# Interface replacements in a minibinder against a bacterial epimerase

The target is the putative N-acetylmannosamine-6-phosphate 2-epimerase of *Haemophilus influenzae*.

Target sequence: MSKLSYQEVLSQIQYGLISSCQPVDDGPMDKPEIVSAMAQASVMGGRSGLRIEGVDNLKATRPFVNVPIIGIVKRDLPDSPVRITPFLQDIEDLANAGADIIAVDGTSRPRPVDIESAVKKIHEMGCLAMADCSNLEEGLYCKALGFDIVGSTMSGYTGGAVPEEPDYQLVKDLKSAGCFVMAEGRYNTPELAKVAIEIGADCVTVGSALTRLEHIVSWFANSVKSAR

Starting binder sequence: QDNSEDIAFLRPFIQFLNQVRKKYRKWRRENGLAGPDDDDYDDDDGDDPFLQFINAFIEFLHAIIQQLKAQQ

Predicted starting complex, target first:
């Protein structure tokens, strides 16, 4: 079966939930076959797409699901704060593994490969490009470069304290500026995920609240413990 | 100004700090200290003072590398 067109991918995810299937690093669920099972369970739960980290996890998942997949590679670099899909080889590997969308760090922070080269490579590989941004200026810059999707992903994660609430204003501003907006970051309840769509996001991505069992159990355990 | 030796020294030091951070996060998880305030894309380390320090220190060292590159 040939790859979905850009328009088909966007229409399938619009007004839907993206399940980010990233288990806790080095935890008992951090195995490709288990990431694949999380992804398959997410599809059974009534969701429009997936976000998968890592080429091996993506390869393990692709044959078992037919929904759009956002691919990323996370790296801790010695000379850049950029972590999400920092190299052209990462883009190529994700595309060859079956990603429909490839997300990269879209912030203005120093990076090993300029972002214009990244978006061109993503499109060359036949994938949609998503920019994980922290503010409006970054989002507009990435949109002007040809990114198909702009995410609020990095808002609150480029230094300083992480806010408790999602960045609702960034979602509104990006949408008002004409972006196809992925709301992401701290939308950790069904009600908050719904709010993302109500305030104008085209999609919403949720991760920890859906797939990180260790975190979910700790939320309940901490709340139970605090009763005394 | 040629800062290549300084940059070449800083790179493995930052790689070491990344590994220390990764191992400390693992230790926190094994001891039930990782909590619901972790985030989807960057592990949010909550109020842990060592993680707040090491994140800020790595960020500072990244800035130093950028400053050294700009001076070349």
């Amino acid at each position: 079966m040939s790859k979905l067109s850009y328009q088909e991918v966007l229409s399938q995810i619009q007004y839907g939930l993206i399940s980010s299937c990233q288990p806790v690093d080095d935890g008992p669920m951090d195995k490709p076959e288990i990431v694949s099972a999380m992804a398959q369970a997410s599809v059974m739960g009534g969701r429009s797409g997936l976000r998968i980290e890592g080429v091996d996890n993506l390869k393990a998942t692709r044959p078992f699901v037919n929904v759009p997949i956002i691919g990323i590679v996370k790296r801790d670099l010695p000379d850049s704060p950029v972590r999400i899909t920092p190299f052209l080889q990462d883009i190529e590997d994700l595309a060859n593994a079956g990603a429909d969308i490839i997300a990269v760090d879209g912030t203005s922070r120093p990076r090993p490969v300029d972002i214009e080269s990244a978006v061109k490579k993503i499109h060359e590989m036949g994938c949609l490009a998503m920019a994980d941004c922290s503010n409006l200026e970054e989002g507009l810059y990435c949109k002007a470069l040809g990114f198909d999707i702009v995410g609020s992903t990095m808002s609150g994660y480029t230094g300083g304290a992480v806010p408790e609430e999602p960045d609702y204003q960034l979602v509104k501003d990006l949408k008002s500026a004409g972006c196809f907006v992925m709301a992401e970051g701290r939308y950790n309840t069904p009600e908050l995920a719904k709010v993302a769509i109500e305030i104008g996001a085209d999609c919403v991505t949720v991760g920890s609240a859906l797939t990180r069992l260790e975190h979910i159990v700790s939320w309940f355990a901490n709340s139970v413990k605090s009763a005394r | 100004q040629d800062n290549s030796e300084d940059i070449a020294f800083l790179r493995p030091f930052i790689q070491f700090l990344n590994q220390v951070r990764k191992k400390y996060r693992k230790w926190r998880r094994e001891n039930g200290l990782a909590g619901p305030d972790d985030d989807d894309y960057d592990d949010d380390d909550g109020d842990d003072p060592f993680l707040q320090f090491i994140n800020a220190f790595i960020e500072f060292l990244h800035a130093i590398i950028q400053q050294l590159k700009a001076q070349q």

All structures and binding outcomes here are computational predictions, and none has been measured.

## The acidic loop and the amino terminus

The modeled complex suggests that D44W leaves binding about the same as in the starting design, which remains the incumbent. Asp44, in the binder's loop, has no stable partner, whereas tryptophan rests against target Val162. Hydrogen bonds form elsewhere, but binder Asp42 loses its salt bridge to target Arg83, possibly offsetting these gains.

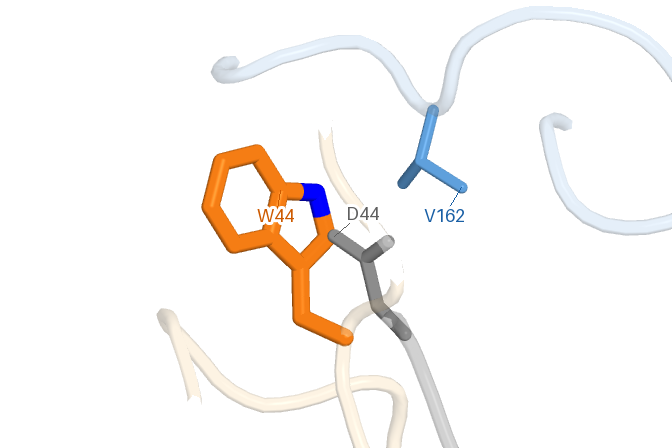
D44W beside target Val162, with the old side chain gray, the new one orange and the target blue. In every panel, a dashed line is a polar contact in that particular model; a bond that most other predictions lack is treated as absent in the text.

Within the binder, D38T is predicted to leave affinity essentially unaltered. Asp38, in the loop, only grazes target Ser208, while threonine hydrogen-bonds to both Ser208 and His215. Such bonds replace bonds to water, which may explain why they bring no clear benefit.

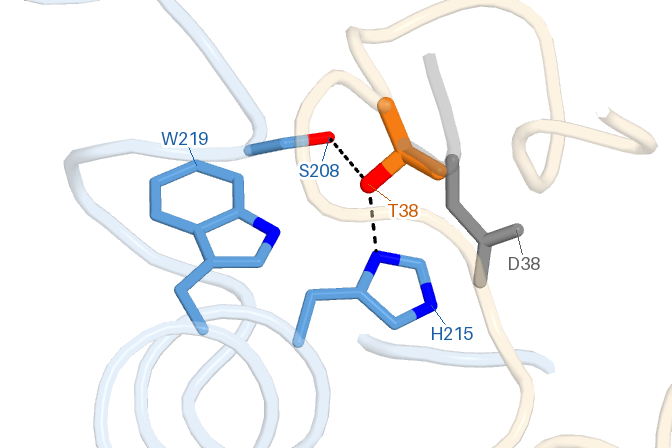
D38T with target Ser208, His215 and Trp219.

In the N3F variant, predicted recognition of the target is slightly poorer than in the incumbent. Neither side chain at this amino-terminal position engages the target steadily. Binder Asp42 loses its salt bridge, but that also happens with D44W, so the contacts offer no clear explanation.

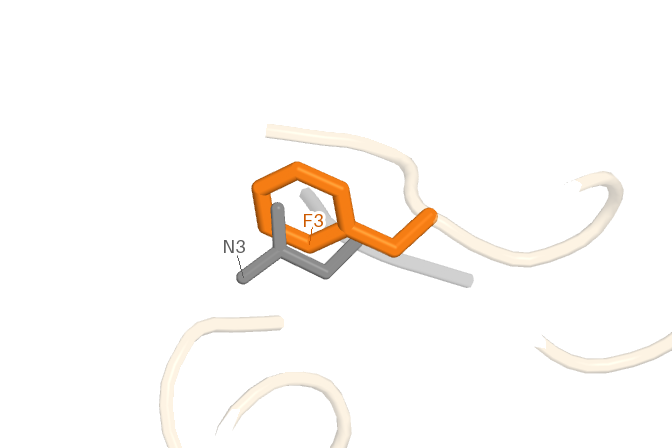
N3F, with no target residue near enough to draw.

## The center of the loop

Against the incumbent, the D40V variant roughly ties on predicted affinity. Asp40 hydrogen-bonds to the backbone of target Gly207. In a shifted pose, valine lies against target Thr153, Met154 and Tyr157, and its backbone bonds to Lys74 and Arg83. Contacts lost by both binder helices may cancel this new nonpolar packing.

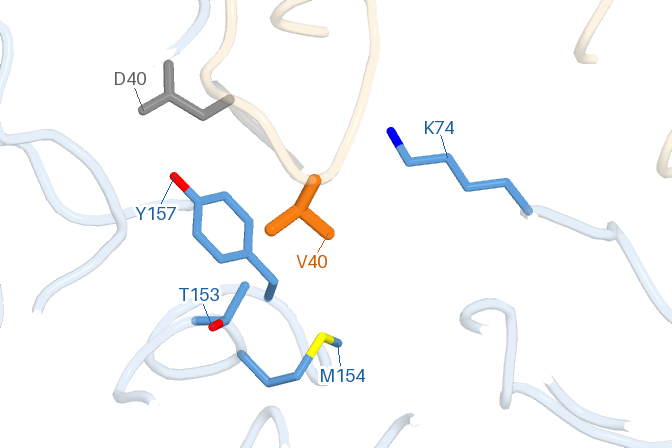
D40V with target Lys74, Thr153, Met154 and Tyr157, the old binder overlaid on the new pose.

Carrying D39E, the binder is expected to attach less firmly. Asp39 hydrogen-bonds to target Tyr157 and sits against it, whereas the glutamate variant cannot be placed reliably. Since the charge is unchanged, the longer side chain may be what fits poorly.

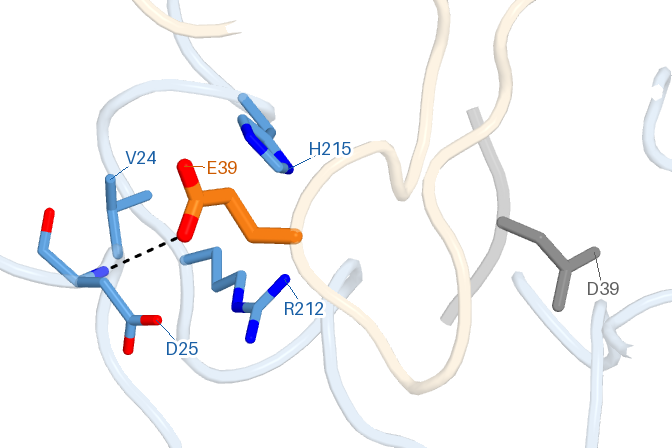
D39E with target Val24, Asp25, Arg212 and His215, the old binder overlaid on the new pose.

D44R likely leaves modeled complex formation unaffected. Where Asp44 has no partner, arginine merely brushes target Val162, Pro163 and Glu164, forming no salt bridge despite its positive charge. The pose shifts, trading contacts with target Pro78, Ser80 and Arg83 for others with Asp79, His215 and Trp219.

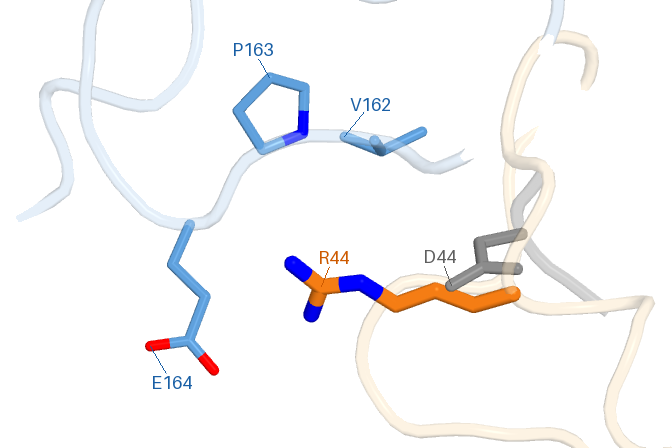
D44R with target Val162, Pro163 and Glu164, the old binder overlaid on the new pose.

The modeled complex suggests that P36V, D38F and D40T together do not appreciably change binding. Position 36 moves from target Trp219 to His215 and Ser218. Phe38, replacing a scarcely engaged aspartate, covers target Asn188, Ala209 and Trp219. Thr40 gives up the bond to target Gly207 and makes only glancing contacts, so gains and losses may balance. The starting design remains the incumbent.

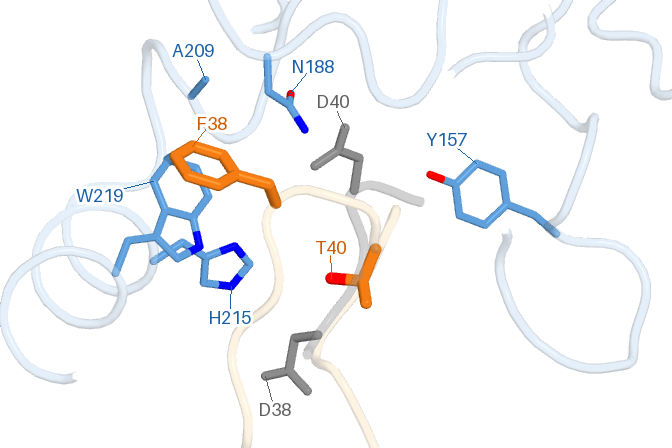
D40T and D38F with target Tyr157, Asn188, Ala209, His215 and Trp219, the old binder overlaid on the new pose.

Within the binder, the Y41S replacement decreases predicted affinity. Tyr41 hydrogen-bonds to target Arg51 and fits against Ile72 and Lys74. With serine, no dependable binding arrangement emerges. So small a side chain probably cannot fill the space or match the reach of the tyrosine in this pose.

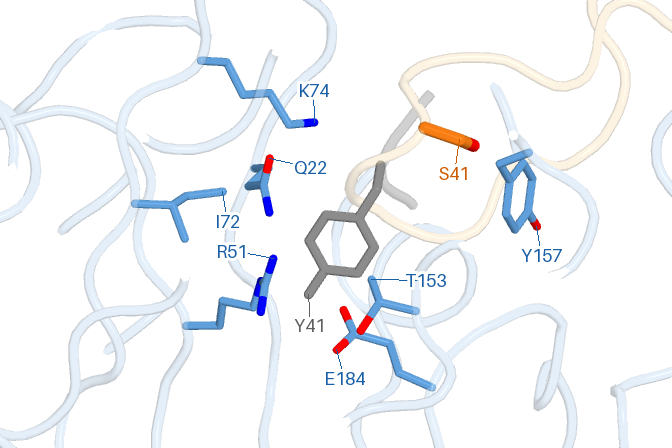
Y41S with target Gln22, Arg51, Ile72, Lys74, Thr153, Tyr157 and Glu184.

## The end of the first helix and the loop's edge

In the R29L variant, predicted recognition is slightly improved, making it the new incumbent. Arg29, in the first helix, touches target Val24 and hydrogen-bonds to the backbone of Asp25. Leucine forfeits that bond but keeps Val24 and adds target Glu214 and His215, suggesting that a compact nonpolar group suits this patch. The backbones of binder Gly32 and Pro36 also gain bonds to target Asn222 and Asn188, respectively.

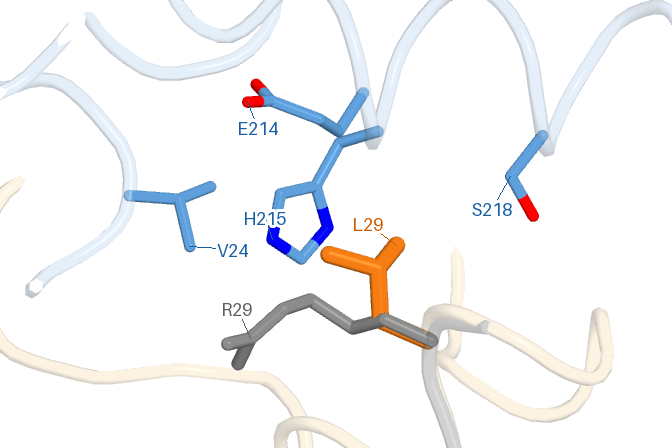
R29L with target Val24, Glu214, His215 and Ser218, the old binder overlaid on the new pose.

Against this incumbent, the D44M variant about ties on computed affinity and is not retained. Methionine gives the unengaged position a contact with target His215, while other loop contacts are both made and broken. As with tryptophan and arginine, the side chain here appears to matter little.

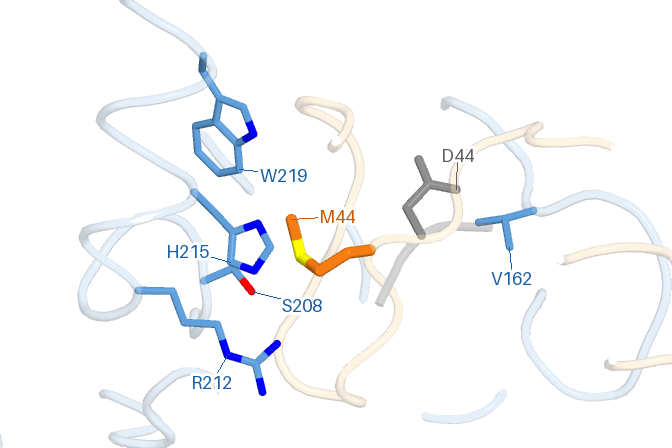
D44M with target Val162, Ser208, Arg212, His215 and Trp219.

## The helical faces and the adjoining loop

Carrying R11L, D39P and H62R, the binder is predicted to attach more firmly, and all three replacements join Leu29 in the incumbent. In the first helix, Leu11 loses the arginine's salt bridge to target Asp79 but lies against Pro78 and Asp79. In the loop, position 39 leaves target Tyr157 for Gln22 and Gly207, with a backbone bond to Lys74.

In the second helix, His62 bonds to the backbone of target Leu77, whereas Arg62 also reaches those of Pro78 and Ser80. Arginine's several hydrogen-bond donors plausibly suit these backbone carbonyls, and proline may stiffen the binder's loop without the extra reach of glutamate. No variant isolates any one contribution.

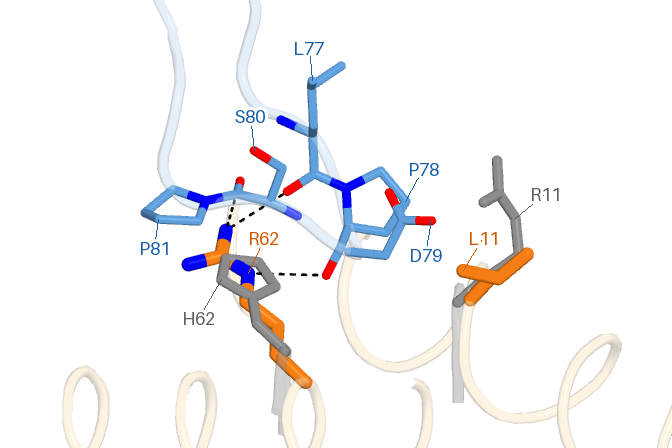
H62R and R11L with target Leu77, Pro78, Asp79, Ser80 and Pro81.

K22N likely has little effect on modeled complex formation, so the incumbent stands. Lys22, in the first helix, forms salt bridges with target Asp25 and Asp26, while asparagine hydrogen-bonds to Asp76 instead. The new bond may compensate, or the salt bridges may contribute little.

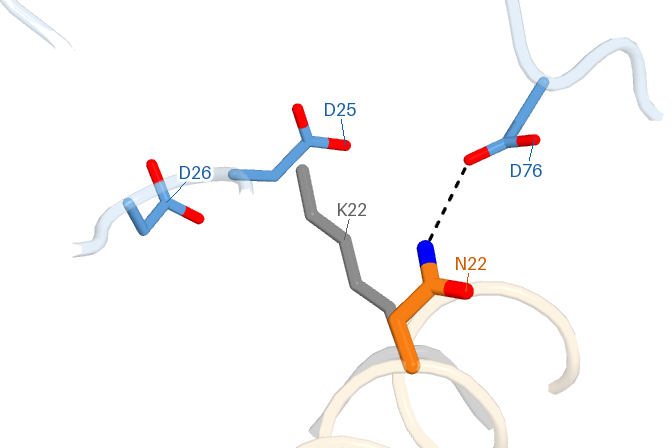
K22N with target Asp25, Asp26 and Asp76.

## Loop contacts and the start of the first helix

The modeled complex suggests that Y41N tightens binding, and the replacement is carried forward. In the incumbent, Tyr41 no longer reaches target Arg51 and simply leans on Tyr157. Asparagine keeps that contact, adds target Met154 and hydrogen-bonds to the backbone of Thr153. A short amide seems to suit this setting, whereas the earlier serine replaces a tyrosine that is more extensively engaged elsewhere.

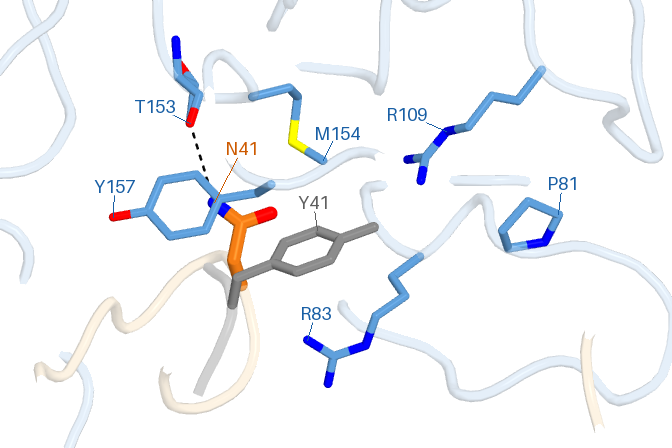
Y41N with target Pro81, Arg83, Arg109, Thr153, Met154 and Tyr157.

Within the binder, L11R, Q15E and D37V together decrease predicted affinity and are not kept. Arg11 restores the salt bridge to target Asp79. Glu15 loses the glutamine's bond to the backbone of target Asp76, hardly reaches Pro78, and brings negative charge near an acidic stretch. Val37 keeps a backbone bond to target Ser208 and contact with His215, but lacks the aspartate's side-chain bonds to both and its salt bridge to Arg212. Binder Asn18 and Lys22 also lose contacts. The lost polar interactions may explain the decline, though it cannot be assigned to one replacement.

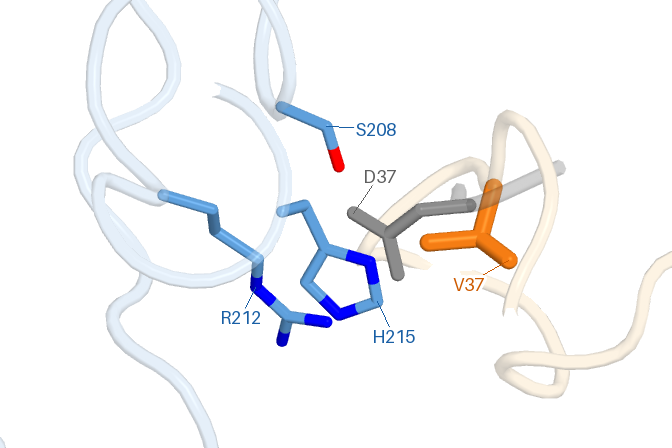
D37V with target Ser208, Arg212 and His215.

## The complete interface

The best design carries R11L, R29L, D39P, Y41N and H62R. Its predicted binding is far better than that of the starting design, and its interface is modeled with moderate confidence.

Final binder sequence: QDNSEDIAFLLPFIQFLNQVRKKYRKWRLENGLAGPDDPDNDDDDGDDPFLQFINAFIEFLRAIIQQLKAQQ

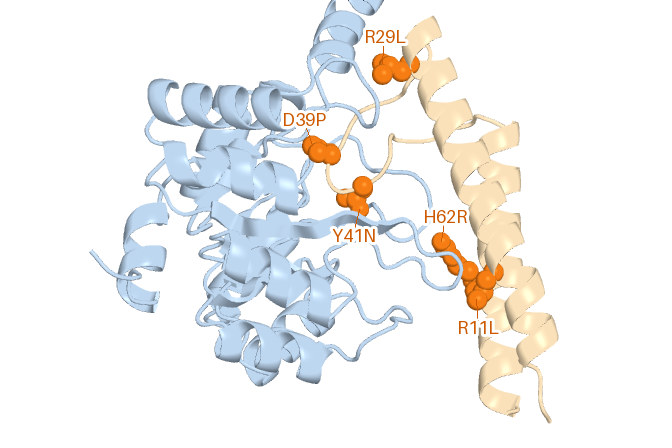
The final complex, with the target pale blue, the binder pale orange and side chains that differ from the start as orange spheres.

The predictions favor a binder whose two helices hold the target segment from Asp76 to Pro81. Binder Leu11 and Ile14 supply nonpolar packing, Gln15, Asn18, Arg62 and Gln66 bond to the target backbone, and Lys69 pairs with target Asp79. At binder position 29, leucine is slightly preferred against target Val24, Glu214 and His215.

In the binder's loop, the favored arrangement has an acidic Asp37 facing target Ser208, Arg212 and His215, a rigid Pro39 against Gln22 and Gly207, and a short amide, Asn41, beside Thr153. Leu11, Pro39 and Arg62 are supported only as a group, and Asn41 only in their presence.

The predictions disfavor glutamate at 39 or serine at 41 in the starting loop, the combination of Arg11, Glu15 and Val37, and, slightly, phenylalanine at 3. Larger side chains at position 44 offer no predicted gain.